The target is a PadR family transcriptional regulator from Nostocales, or possibly one domain of it.

Target sequence: MSPDVQFGSLPLSSFEEAILNSLLLEERYGLQIIEAIEEISEGRILINVGTLYPTLRQLEKKKIIESRLEDKRLESRRGKARKYYKLTSKGRDLVEHMNYMRQQLTNWKQS

Starting binder sequence: GEEEEAEEMGVSPEEVRAHREKMIAKTAARLRRLARELLQAIRDGDTEAVRRTFSAFLANVALYRMLRQ

A model of the two together, with the target as the first chain:
């Protein structure tokens, strides 16, 4: 099973889909992702810090998302540099294709 | 666990705790709304609405329990 990722054919969990959709408009750090998913799912997707990072790590390994560390020299906030995540071009294409397919399936059932 | 994952994402324990409390409050409010909607669906005899609302209620009970453990 090597390389098994293809556009439009990759099975993603509801949790993974929620993460990717939360990143469509802007990059987010981990707690922002959790908050966005809670809003989108109205609590139907169980979310905590311990669940989120392993999933983000796998999506990053698949090059679906990428991360950057906040530049602390430009930021006076106390604490560690935040890790921001964004979609790669591959990730954006995947999300947009999934959303398009979901819309087409909805229209097909109604027609 | 949770502390290690927060460190990997660059968030402080205080930020995680504040977020958790915010989520607890939001989930509690959602459970109250869903309970009212469930009762209304039962009174209306709308079996599909009962099934849908109860499913959402159970999911939010699970989330609430996770957040408070």
């Amino acid at each position: 099973m090597s390389p098994d990722v293809q556009f439009g054919s990759l099975p993603l969990s509801s949790f993974e889909e929620a993460i990717l959709n939360s990143l469509l408009l802007e990059e987010r750090y981990g707690l922002q992702i959790i908050e966005a998913i809670e809003e989108i799912s109205e609590g139907r997707i169980l979310i905590n810090v311990g669940t989120l990072y392993p999933t983000l790590r796998q999506l990053e390994k698949k090059k679906i998302i990428e991360s950057r560390l906040e530049d602390k020299r430009l930021e006076s906030r106390r604490g560690k540099a935040r890790k921001y995540y964004k979609l790669t071009s591959k990730g954006r294409d995947l999300v947009e294709h999934m959303n398009y397919m979901r819309q087409q399936l909805t229209n097909w059932k109604q027609s | 666990g949770e502390e290690e994952e927060a460190e990997e994402m660059g968030v402080s324990p205080e930020e995680v705790r504040a977020h958790r409390e915010k989520m607890i409050a939001k989930t509690a409010a959602r459970l109250r709304r869903l309970a009212r909607e469930l009762l209304q669906a039962i009174r209306d005899g709308d079996t599909e609405a009962v099934r849908r609302t109860f499913s959402a209620f159970l999911a939010n009970v699970a989330l609430y329990r996770m957040l408070r453990q």

Every structure and every effect on binding described here comes from computation, not from an experiment.

Would M66K tighten or loosen the predicted grip on the target? The binder's M66, in helix 3, rests against the target's L46. The answer is probably neither, and the starting design remains the current lead. Lysine keeps the contact with L46, perhaps because its long hydrocarbon stem can stand in for methionine.

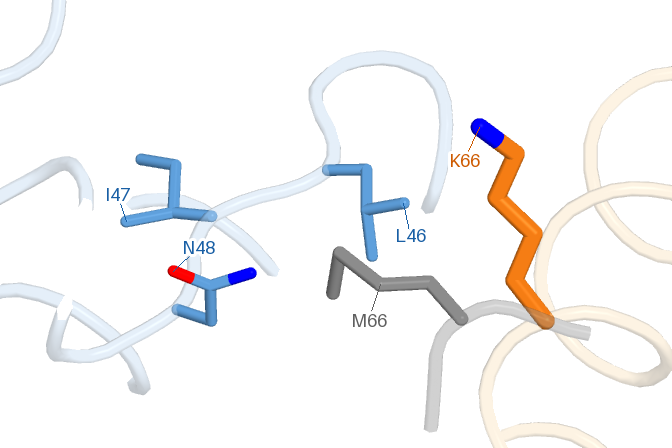
M66K beside the target's L46, I47 and N48, with the old side chain in gray, the new one in orange and target residues in blue. In every panel, a dashed line is a polar contact in that particular model; the description keeps to bonds found in a majority of the models.

Is any binding benefit predicted from V11Y? The binder's V11 lies in the loop between helices 1 and 2, against the target's Y29 and L31. Yes, there is a predicted benefit, and this variant becomes the current lead. Tyrosine keeps both contacts, reaches the target's R82 and forms hydrogen bonds to the target backbone at G30 and L31. These polar anchors probably outweigh the losses elsewhere: the binder's E7 gives up its packing and salt bridge with the target's K80, and the binder's H19 leaves the target's E35.

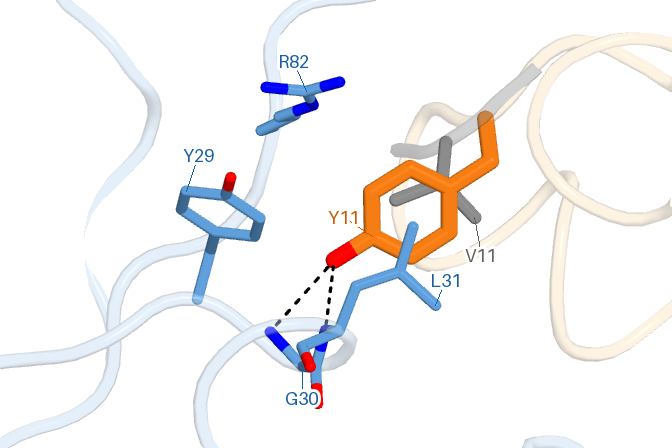
V11Y with the target's Y29, G30, L31 and R82.

Up, down or flat: how does H19Y affect modelled binding? The binder's H19, in helix 2, nestles against the target's L31 and I34. Down, and steeply. The variant cannot be placed on the target with confidence, so there are no new contacts to read. Tyrosine is longer than histidine and lacks its ring nitrogens, so either crowding or changed hydrogen bonding could be responsible.

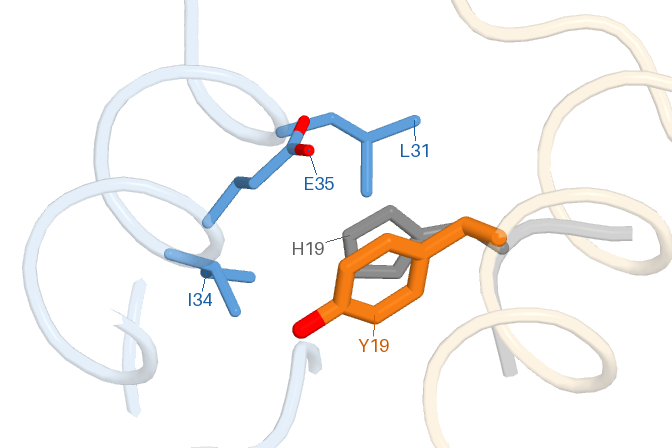
H19Y with the target's L31, I34 and E35.

Could you judge whether E7D/L63F makes a better or a worse predicted binder? The binder's E7, in helix 1, now only grazes the target's K80, while its L63, in helix 3, lies against the target's G43 and L46. A much worse one, with no reliable binding arrangement. Aspartate shortens the reach toward K80, and phenylalanine puts a rigid ring where leucine fitted. Either could do harm, and this variant cannot separate them.

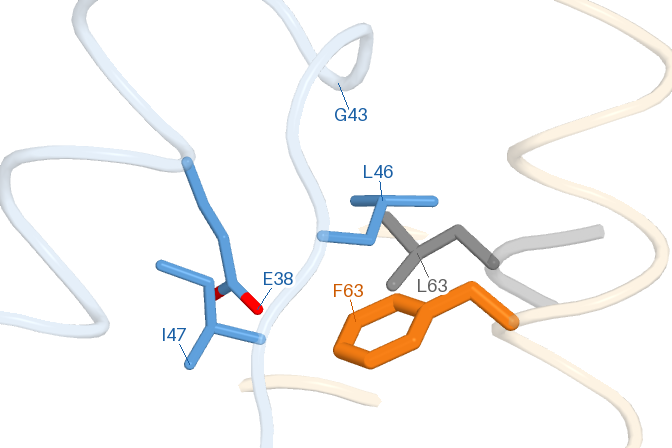
L63F with the target's E38, G43, L46 and I47.

Would A62L strengthen or weaken the modelled hold on the target? The binder's A62, in helix 3, just brushes the target's L46. Weaken it. Leucine makes no more than the same glancing contact, so the added hydrophobic bulk seems to gain nothing, though the contacts do not explain the decline itself.

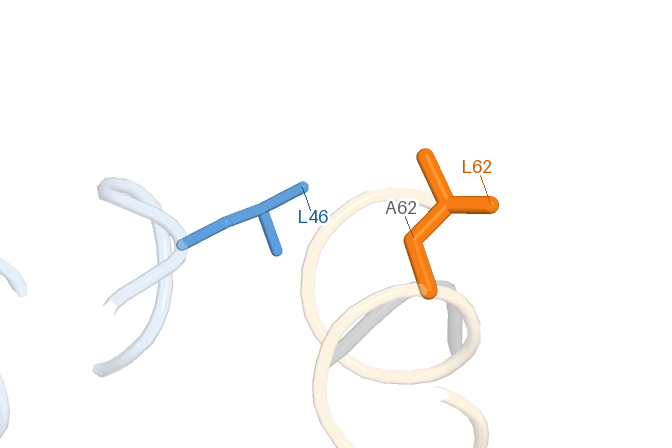
A62L with the target's L46.

Should we expect any benefit from A6E? The binder's A6, in helix 1, makes only faint contact with the target's V49. None. It is a severe predicted liability, and the position of the binder becomes uncertain. Glutamate adds both bulk and charge beside a hydrophobic residue, and there may be no room for it.

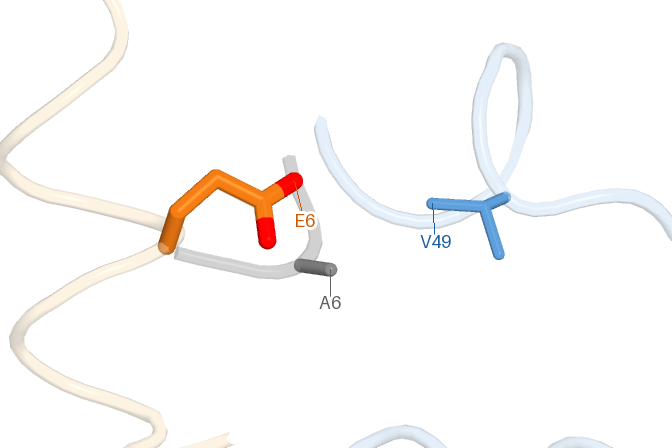
A6E with the target's V49.

Does H19Y/R30Y send predicted binding up, down or nowhere? In the binder's helix 2, H19 sits on the target's L31 and I34. R30 forms a salt bridge with the target's E38, leans on its E42 and hydrogen-bonds to that residue's backbone. Far down, with no trustworthy model of the complex. Tyrosine cannot replace the salt bridge, but H19Y alone already causes a large drop, so the effect of R30Y stays unknown.

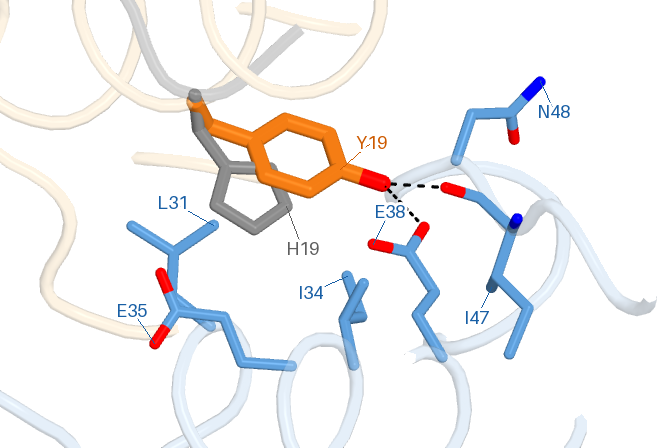
H19Y with the target's L31, I34, E35, E38, I47 and N48.

Would you expect A59R to give a better or a worse binder? The binder's A59, in helix 3, lies against the target's R44. A far worse one, by prediction, and no dependable pose emerges. A long, positive side chain next to another arginine plausibly brings both crowding and repulsion.

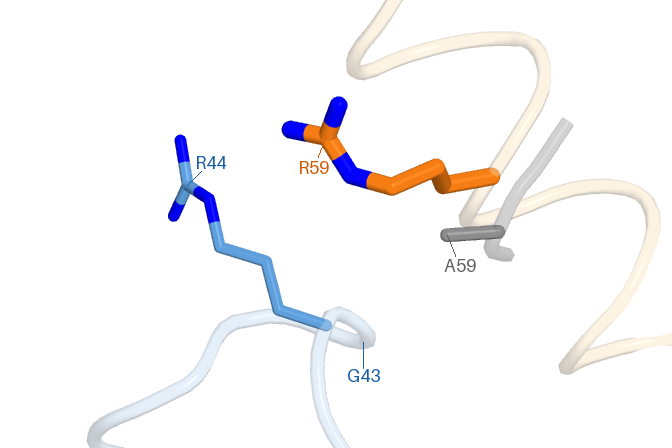
A59R with the target's G43 and R44.

Would E5T tighten or loosen the computed grip? The binder's E5, in helix 1, lies across the target's V49 and Y53. Loosen it greatly, to the point that the binder has no clear placement. Threonine may be too short to cover this patch, and its branch close to the backbone also makes it a poorer helix former.

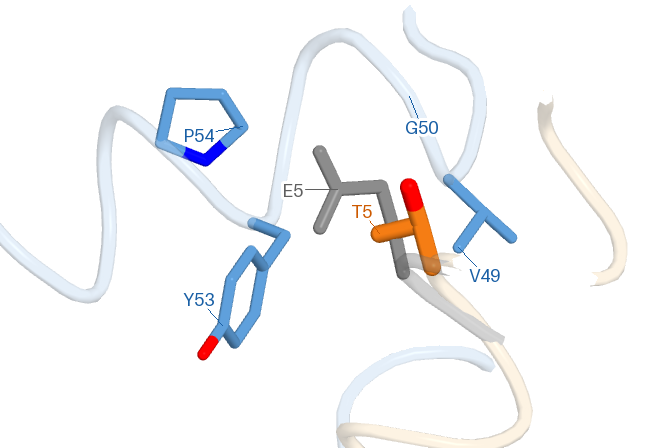
E5T with the target's V49, G50, Y53 and P54.

Does A6I offer any predicted benefit? The binder's A6 is the helix 1 alanine that skims the target's V49. No, it is a large liability, again leaving the docking uncertain. Since charged glutamate and hydrophobic isoleucine both fare badly here, size is the likelier problem. A residue with little contact may still need to be small so that its neighbours can reach the target.

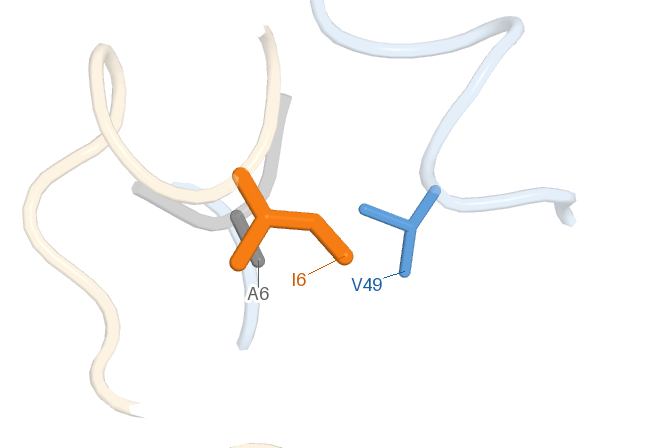
A6I with the target's V49.

Up, down or flat: what does L67A do to modelled binding? The binder's L67, near the end of helix 3, has only a marginal contact with the target's N48. Sharply down, without a credible bound pose. So slight a contact does not account for this. The leucine may help hold the binder's own helices in place, but that is conjecture.

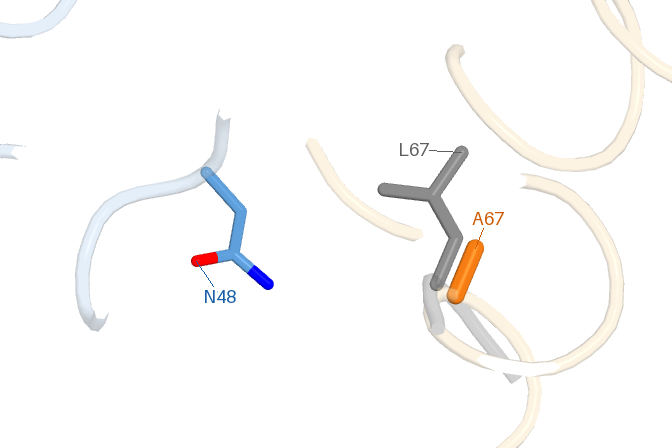
L67A laid onto the current lead's pose, with the target's N48.

Can you tell whether E5Y/A56L makes a better or a worse predicted binder? The binder's E5 rests on the target's V49 and Y53, while its A56, in helix 3, hardly reaches the target's R44. A better one, and this variant becomes the current lead, with Y11 carried along. Y5 spreads over the target's G50, Y53 and P54. L56 settles against the target's E42 and R44, while the binder's A59 loses its packing on R44.

A broad ring suits a patch of glycine, tyrosine and proline, and leucine can cover the hydrocarbon stems of charged residues. Either mutation, or both, could supply the gain.

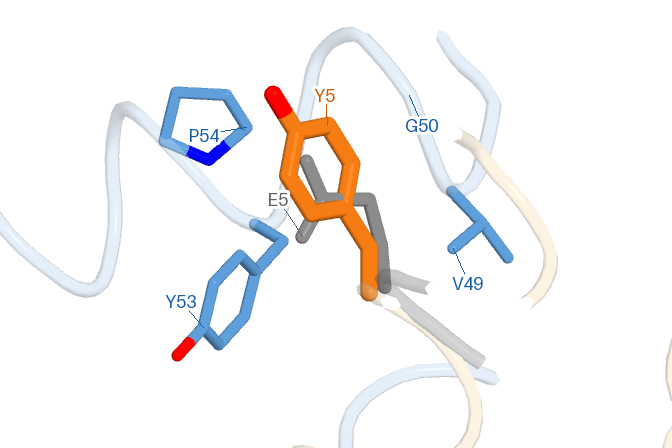
E5Y with the target's V49, G50, Y53 and P54.

Would F57Y firm up or relax the predicted grip? The binder's F57, in helix 3, has no consistent contact with the target. Neither, most likely, and the current lead stays. Tyrosine also remains clear of the target, which may be why its hydroxyl matters so little. A hydrogen bond appears between the binder's E8 and the target's Y53, but brings no clear gain.

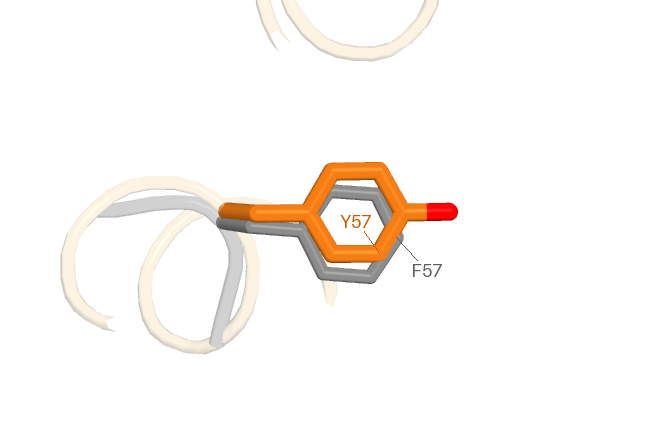
F57Y, with no target residue near enough to be drawn.

Is there any modelled benefit from Y11E? The binder's loop residue Y11 touches the target's Y29, L31 and R82 and hydrogen-bonds to the backbone of G30 and L31. Yes, a large predicted benefit, and this variant becomes the current lead, retaining Y5 and L56. Glutamate gives up the packing on R82 but keeps the contacts with Y29 and L31 and the backbone hydrogen bonds. A carboxylate is a strong acceptor for backbone NH groups, so it may anchor this spot better than tyrosine does.

Helix 1 of the binder adjusts too. Its Y5 trades the target's G50 and P54 for V49 and a hydrogen bond to the L31 backbone, its E7 regains the salt bridge with the target's K80, and its M9 loses contact with the target's G30. Some of the gain may come from this reseating.

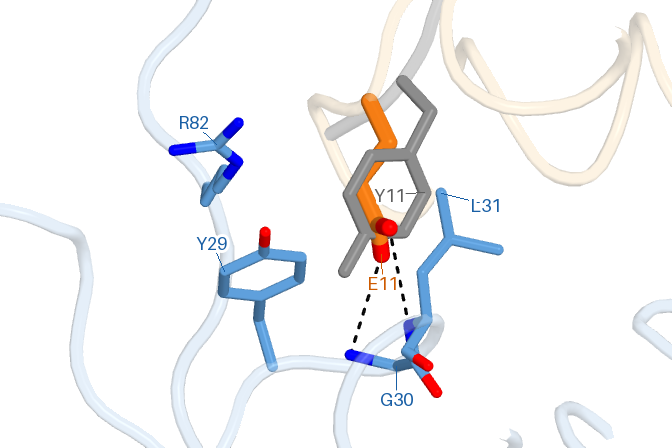
Y11E with the target's Y29, G30, L31 and R82.

Is predicted binding up, down or flat with A25E? The binder's A25, in helix 2, makes no lasting contact with the target. Flat, so the mutation is not kept. Glutamate finds no partner on the target either, and presumably sits harmlessly in solvent.

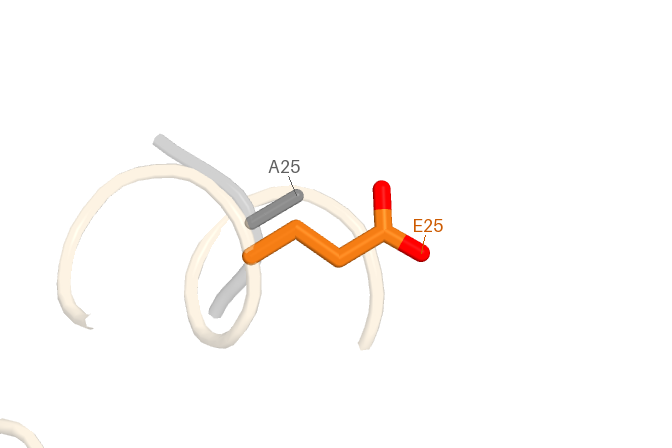
A25E, with no target residue within drawing range.

Would you rate A59N a better or a worse predicted binder? In the current lead, the binder's A59 only lightly touches the target's G43, R44 and L46. Neither; it stays comparable, and alanine is retained. Asparagine packs against R44, and the binder's A62 closes on the target's L46, without a net gain. A modest, neutral side chain seems tolerable where arginine is not, although the two are tested in different leads.

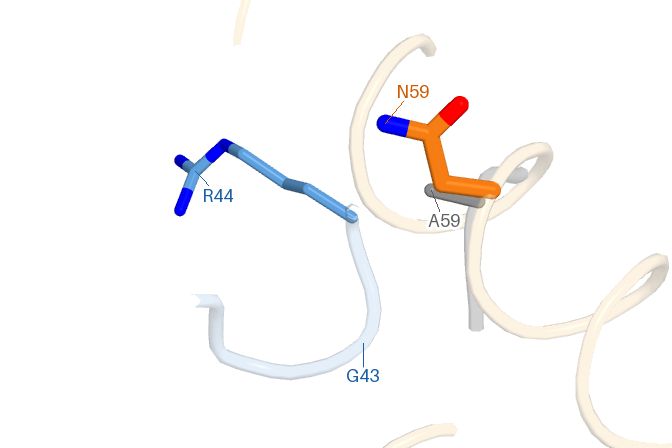
A59N with the target's G43 and R44.

Would R30Q tighten or loosen the modelled grip? The binder's R30, in helix 2, pairs with the target's E38 through a salt bridge and lies against its E42. Loosen it drastically, leaving no convincing pose. Glutamine is polar but shorter and uncharged, which suggests that this acidic patch needs arginine's charge, its reach or both.

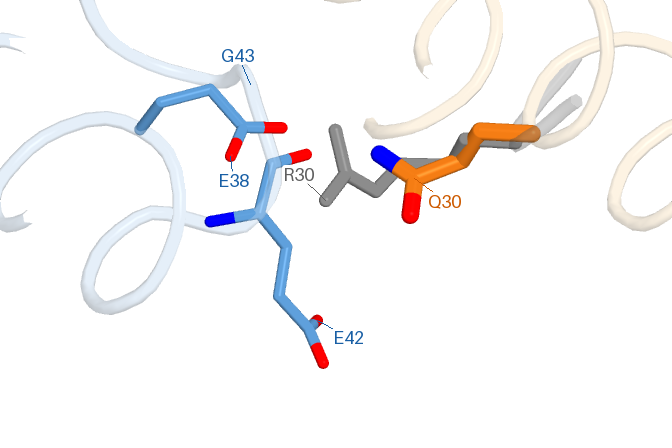
R30Q laid onto the current lead's pose, with the target's E38, E42 and G43.

The best design overall carries E5Y/V11E/A56L. It is predicted to bind far better than the starting design, and its interface is modelled with confidence.

Final binder sequence: GEEEYAEEMGESPEEVRAHREKMIAKTAARLRRLARELLQAIRDGDTEAVRRTFSLFLANVALYRMLRQ

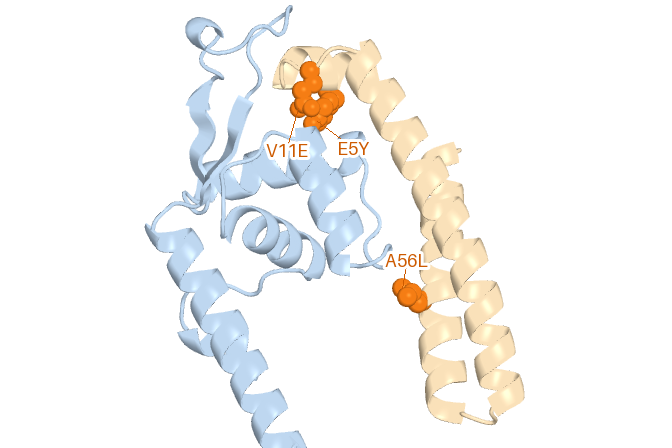
The whole final complex, with the target in pale blue, the binder in pale orange and the side chains that differ from the start as orange spheres.

At binder position 11, the predictions favor a side chain that hydrogen-bonds to the target backbone at G30 and L31, with glutamate the best of those tried. Around it, the binder's acidic E7 and E15 meet the target's basic K80, R77 and R82, while the binder's M9 makes a backbone hydrogen bond with the target's K83. Along helix 2 the charges reverse: the binder's K22, K26 and R30 face the target's acidic E35 and E38, and arginine is strongly preferred to glutamine at position 30. The binder's H19, against the target's L31 and I34, is best left as histidine.

For packing, the predictions favor tyrosine at binder position 5, over the target's V49 and Y53, together with leucine at 56, against the target's E42 and R44, though these are supported only as a pair. The binder's L63 and M66 cover the target's L46, with lysine an acceptable substitute at 66, and the binder's N60 hydrogen-bonds to the target backbone at E42.

The predictions argue against enlarging the binder's A6, placing threonine at 5, tyrosine at 19, arginine at 59 or leucine at 62, trimming L67 to alanine, or combining E7D with L63F. The changes tried away from the target, at binder positions 25 and 57, make little predicted difference.